Designing a minibinder against a DUF1652 domain-containing protein

The target is a DUF1652 domain-containing protein from Pseudomonadaceae: MNMLRLNQASHARLPAQLALNGTFEHTLRNNLGVSTTVQMLVLQCSHAVELTASSDQGHSCITLKRPACPERAARFIEGTINGVHTEATQPDEWDLVTEVESTLRRAVVMRQGTQQFTTDDDLDVEVISSPERTCIQVQDTRLCMALPTDPEAAYQQLHDLLQRFLSACRSTAQVA

The starting minibinder is: MQIEINIKLVKFGFEIEISISSDDDEDSKEVLKKIKELLKKYLNNPKENKDDEWDAILDLIVEIIKILKKIKKR

In silico complex, binder last:
């Protein structure tokens, strides 16, 4: 089986991409001239780098401790595309990025689409993003804000808003 | 009929829009009145710096949510 591989240009770009927030496209080819593309989403989280590889061939997510190893990222991308999942997240890397952090960081980096999660106490949260604003909806209330361009500042504001929003929802339920 | 209120706050580089959906009945009109009073209080009490303004915006949002939840339980 001829495996699809990243080219030299992609390997050269990975170190810089792994230090950023964003979506990056890579093309993989095999010796028979078959090629495909992958979208790699890079999220700079508080304690790790979260990578998501997406293509018609597969979709995978991995968490990398800093400094993020370009060779491990390359193997992750190639494994996702070729359907070879021999690299697993090590146990000491589990829970480095919570669902809440992953969701909010994805929202402020992508600035498009809808992200969803449910809290441990069963509150459904939607995060709806556009280039102009990001909205949080819990139950029947929607709060929208124009976030700073800087992804870390945007994340901090959105996280602060979300925590206050959830706290208010929880306090009112307890009083009832 | 639902009533939607969009409140845009632009100060110290913050831009926040609050959208509130509510039914058009007497309870909804009382809620809207209370929210408008909270907004007037907030606008009449300007803060001196960015951090205090952010805290005030968050406090305002919390109070609005409490009003909305209180009405729905009745």

All structures here are models, and computation rather than measurement decides whether an edit strengthens binding, weakens it or leaves it alone.

What happens when the binder takes S21I and I65V? Predicted binding stays about the same, and the starting design is kept. S21, on the binder's second strand, only grazes the target's D140, whereas isoleucine there rests against the target's R142. On the binder's second helix, the smaller valine at 65 still reaches the target's F165 and A168, so this nonpolar patch appears to accept either side chain.

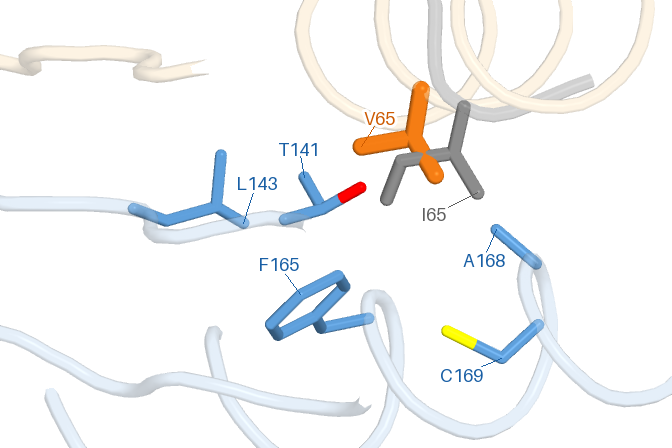
I65V near the target's L143, F165 and A168, with the old side chain in gray, the new one in orange and target residues in blue. The close-ups each come from a single predicted structure, whose polar contacts are dashed; the text follows the consensus of the predictions, so the two can differ.

How does the starting design respond to I61P and V62A? The modelled interface deteriorates, and both edits are dropped. These neighbors on the second helix lie against the target's L143 and L161 (I61) and R164 and A168 (V62). The edited binder cannot be placed reliably, so its contacts are unknown. Proline tends to disrupt helices and alanine offers less surface to bury, and either could contribute.

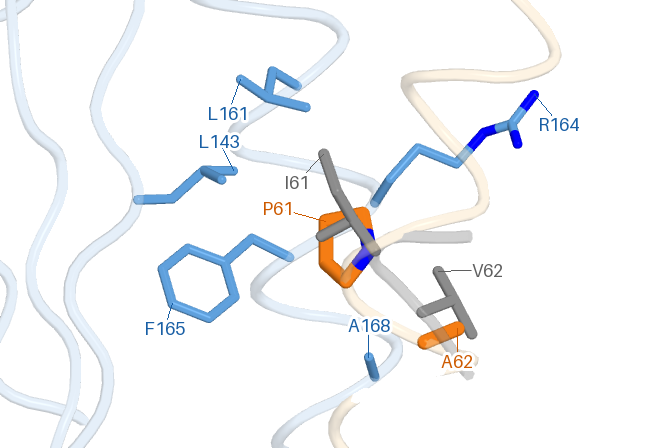
I61P and V62A with the target's L143, L161, R164, F165 and A168.

What about I7L with D55N? The pair is predicted to improve binding, making this the best design so far. I7, on the binder's first strand, has no lasting contact with the target, but L7 forms a backbone hydrogen bond with the target's C144. In the starting design, that partner belongs to E17 on the second strand. The binder's Q2 also gains a hydrogen bond to the target's Q137, E4 a salt bridge with R133, and W54 packing against L161. Position 55, on the second helix, just brushes the target's R164 before and after. The binder seems to have re-docked with its first strand along the target's sheet, though neither edit can take the credit alone.

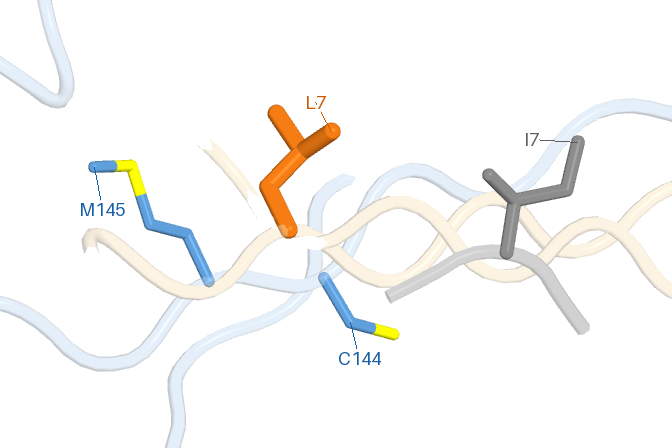
I7L beside the target's C144 and M145, with the old binder laid onto the new pose.

Where do D59E and K73A take this design? They are predicted to impair binding and are not kept. Both sit on the second helix. D59 forms a salt bridge with the target's R164, which the longer glutamate hardly touches despite carrying the same charge. K73 donates a hydrogen bond to the backbone of the target's T172, which alanine's side chain cannot do. Either loss might explain the result.

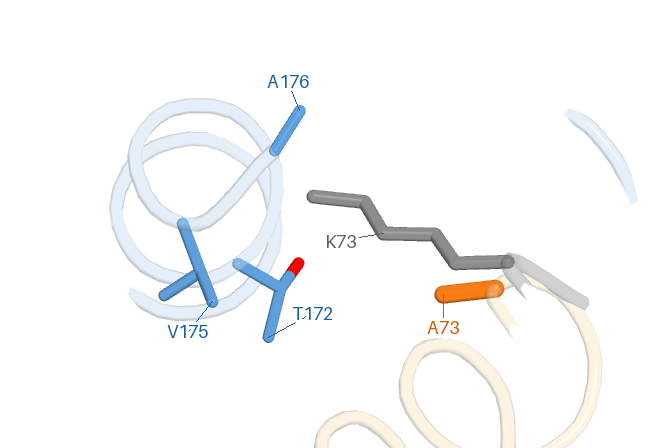
K73A near the target's T172, V175 and A176.

And M1A together with F14Y? The modelled interface gets worse, so the best design so far stands. M1, at the binder's tip, loses a faint contact with the target's D140. F14, on the second strand, leans on the target's M145, while tyrosine only skims Q157, perhaps because its hydroxyl suits that nonpolar spot less well. Other contacts shift too. The binder's I61 gains the target's L161, and K69 and K72 pick up contacts with D140, but W54 loses L161 and E4 stops packing against R142 and C144.

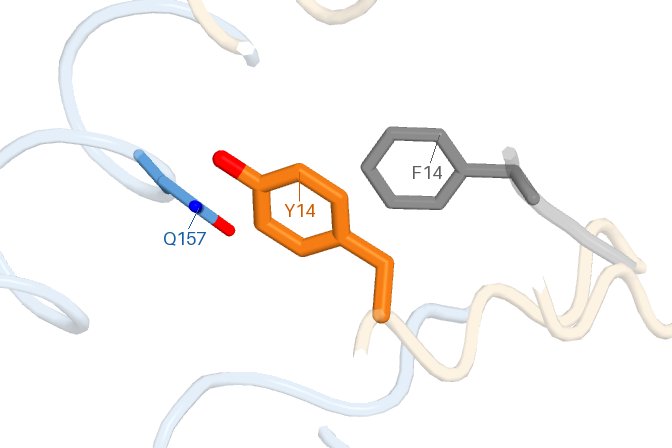
F14Y near the target's Q157, with the old binder laid onto the new pose.

What does L68I do by itself? It improves the modelled interface and is carried forward. Leucine at this position on the second helix lightly touches the target's T141, and isoleucine lightly touches both T141 and D140. The two side chains differ in branching rather than size, so a subtle change of fit is possible, but such faint contacts do not explain the gain.

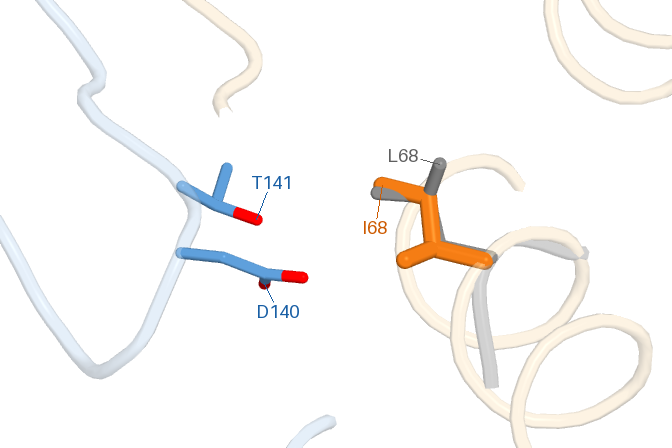
L68I beside the target's D140 and T141.

How do Q2K and K66L fare? The modelled interface deteriorates sharply, and both are discarded. Q2, on the first strand, hydrogen bonds to the target's Q137 and lies against D140. Lysine loses that bond and merely brushes the target's Q139 and D140, even though its charge might seem to suit the aspartate. On the second helix, leucine at 66 meets the target's T172 just as lysine does, while W54 loses its hydrogen bond to the target's D160. The contacts point toward position 2, but the edits are not separated.

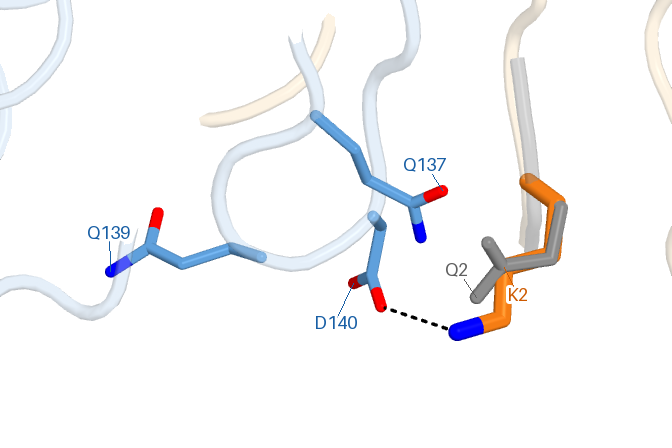
Q2K with the target's Q137, Q139 and D140.

What comes of S21T and D51E? Predicted binding is far weaker, and neither edit stays. Position 21 on the second strand and position 51 on the second helix make no regular contact with the target, before or after. The binder's W54 does come away from the target's L161, but the contacts leave the size of the drop unexplained.

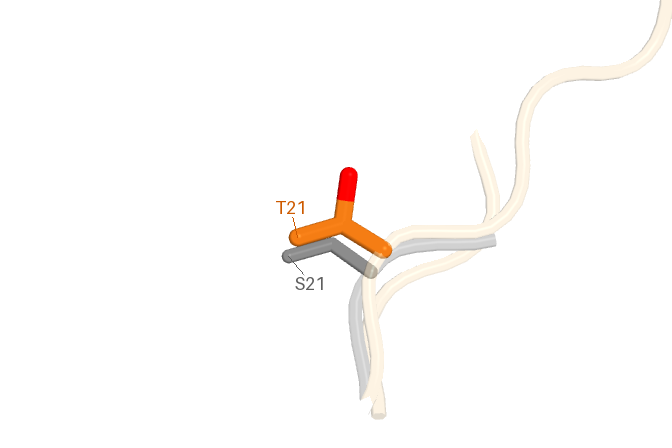
S21T, with no target residue close enough to be drawn.

What if the second helix takes L58E and V62T? The modelled interface improves, and this becomes the best design so far. L58 packs against the target's L161 and R164. Glutamate keeps the packing on R164, adds a salt bridge to it and hydrogen bonds to the target's S167. V62 rests on the target's R164 and A168, whereas threonine makes only glancing contact with A168, S171 and T172.

Nearby, the binder's W54 now packs on the target's R164 and N55 hydrogen bonds to it, while D59 gives up its salt bridge there. W54 also loses its hydrogen bond to the target's D160, and I61 takes over the contact with F165 from I65. A carboxylate plausibly suits this polar stretch of target helix, although the two edits arrive together.

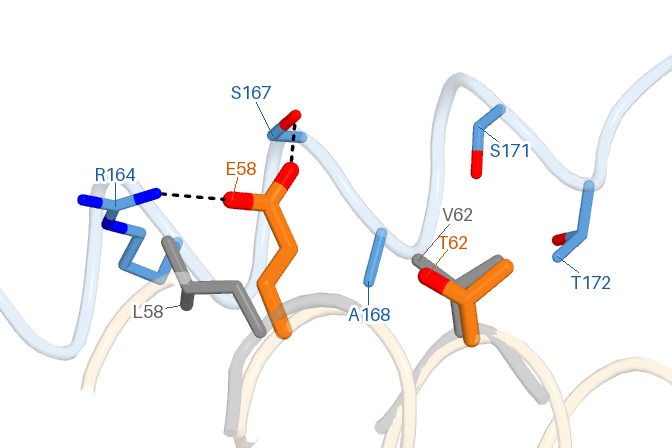
L58E and V62T with the target's R164, S167, A168, S171 and T172, with the old binder laid onto the new pose.

What is the effect of S21T combined with E58L? The pair is predicted to impair binding severely and is set aside. Position 21 again stays clear of the target. Leucine at 58 still lies against the target's R164, but can form neither the salt bridge nor the hydrogen bond to S167. The binder's N55 loses its bond to R164 as well, W54 leaves the target's D160 and I61 leaves A168. New packing between the binder's L7 and the target's L143 apparently does not compensate.

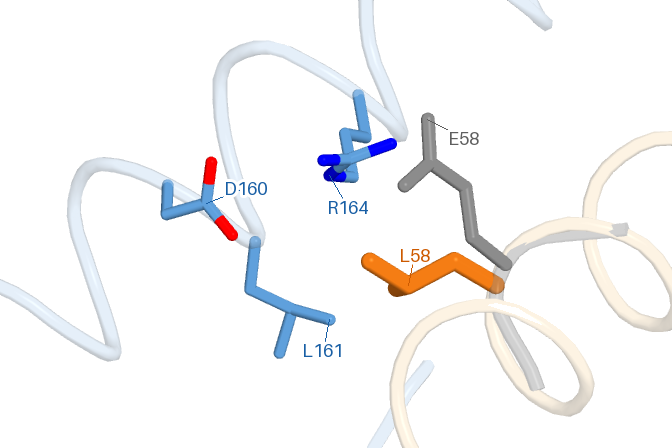
E58L near the target's D160, L161 and R164, with the old binder laid onto the new pose.

How about K69I with I71Y, both on the second helix? The modelled interface is much worse, and the edits are dropped. K69 packs against the target's T172 and hydrogen bonds to its side chain and backbone. Isoleucine trades those bonds for nonpolar contact with the target's C169 and T172, and the binder's K66 slips off T172. Position 71 has no stable target contact as either residue, so any effect of the bulky tyrosine would probably be indirect.

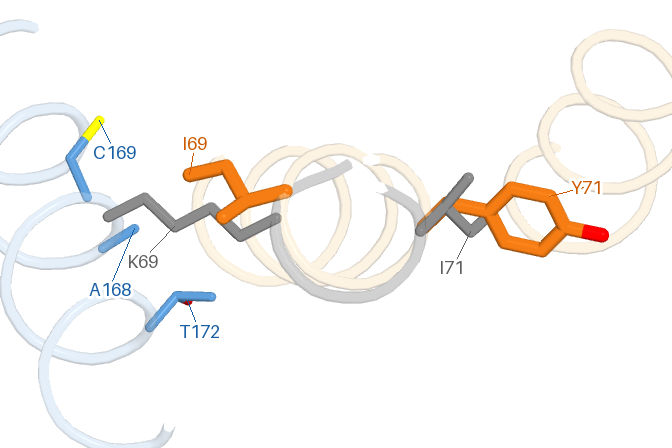
K69I and I71Y with the target's A168, C169 and T172, with the old binder laid onto the new pose.

What does E58L do alone? Predicted binding falls steeply, so glutamate stays. Leucine packs on the target's R164 and A168, and the binder's L7 again picks up the target's L143, but the salt bridge to R164 and the hydrogen bond to S167 are gone. With threonine at 62, this one edit is enough for a large loss, which suggests that glutamate's polar contacts matter more than the extra nonpolar packing.

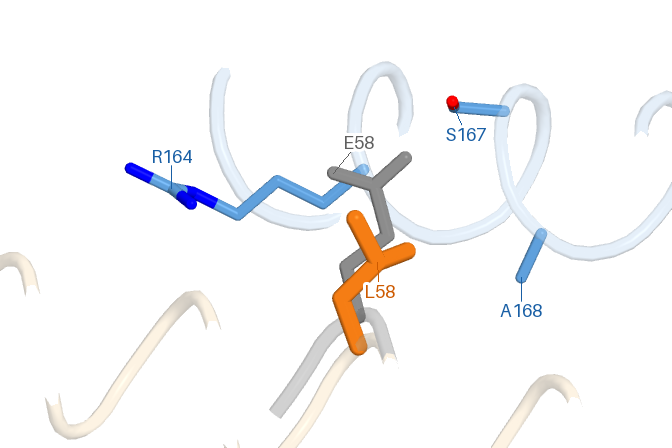
E58L with the target's R164, S167 and A168.

How does L7V change things? It is predicted to impair binding, and leucine is retained. Valine keeps the backbone hydrogen bond with the target's C144 and even adds packing against M145, so the contacts do not account for the decline. Valine branches close to the backbone, like the original isoleucine, which hints that leucine's shape fits this part of the first strand better.

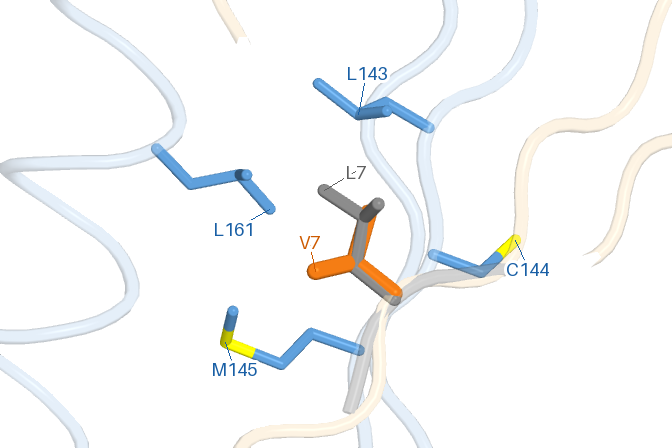
L7V beside the target's L143, C144, M145 and L161.

What happens when K69I is paired with R74N? The modelled interface holds roughly level, and the best design so far is unchanged. Isoleucine loses the hydrogen bonds to the target's T172 and scarcely touches it, and the binder's K66 again lets go of T172. Position 74, at the binder's end, has no persistent target contact either way. K69's bonds therefore look dispensable here, which casts suspicion on I71Y for the earlier drop, although that edit is never tested alone.

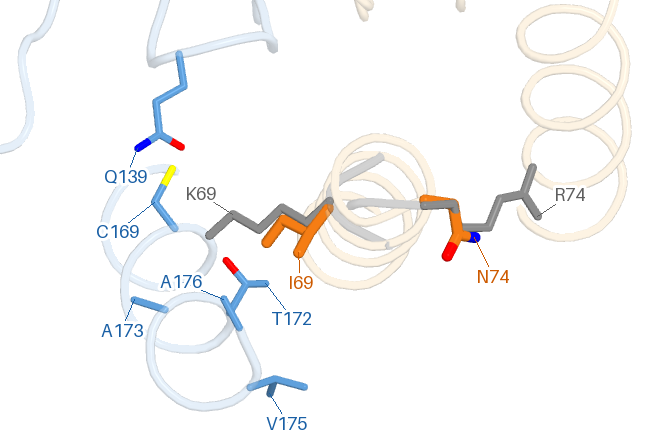
K69I and R74N near the target's C169, T172, A173, V175 and A176.

What does I5Y do on the first strand? The modelled interface deteriorates greatly, and the edit is rejected. I5 forms backbone hydrogen bonds with the target's R142 and C144 and packs its side chain on L143. Tyrosine holds no consistent contact with the target at all. Its large ring probably cannot fit where isoleucine does, pulling the strands out of their pairing.

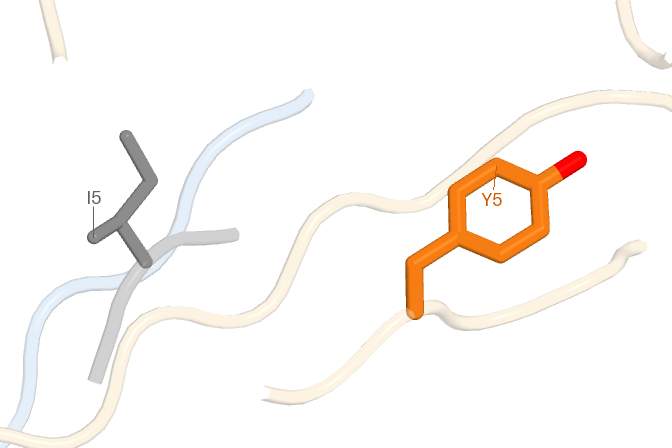
I5Y, with the old binder laid onto the new pose and no target residue close enough to be drawn.

The best design overall carries I7L, D55N, L58E, V62T and L68I. It is predicted to bind far better than the starting design, and its interface is modelled with confidence.

Its sequence is: MQIEINLKLVKFGFEIEISISSDDDEDSKEVLKKIKELLKKYLNNPKENKDDEWNAIEDLITEIIKIIKKIKKR

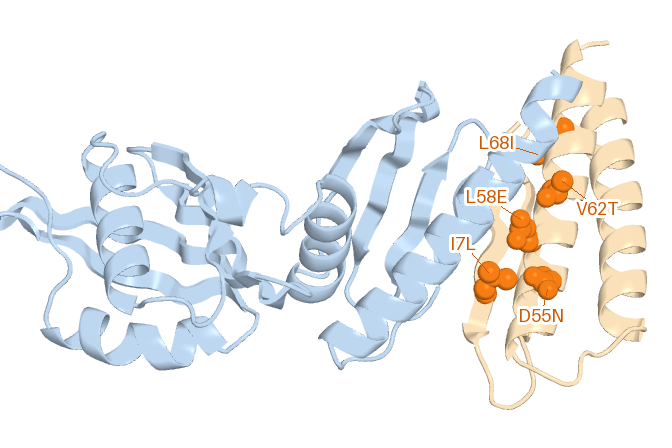
The final complex, with the target in pale blue, the binder in pale orange and the side chains that differ from the start as orange spheres.

The predictions favor a binder that offers this target both a strand and a helix. On the strand, the backbones of I3, I5 and L7 pair with the target's D140, R142 and C144. Position 5 calls for a compact nonpolar side chain against the target's L143, and position 7 prefers leucine to valine. Polar side chains complete this edge, with the binder's Q2 bonding to the target's Q137, and E4 and N6 engaging R133.

On the helix, the models favor glutamate at 58 facing the target's R164 and S167, alongside T62, with W54 and N55 also gathered around that arginine. The binder's nonpolar I61 and I65 cover the target's L143, F165, A168 and C169, and isoleucine is preferred to leucine at 68. K66 and K69 meet the target's T172, though those contacts appear negotiable, and K72 pairs with D140. The clearest things to avoid are tyrosine at 5 and leucine at 58 once 62 is threonine. Proline at 61, lysine at 2 and tyrosine at 71 also deserve caution, though each is seen only together with another edit.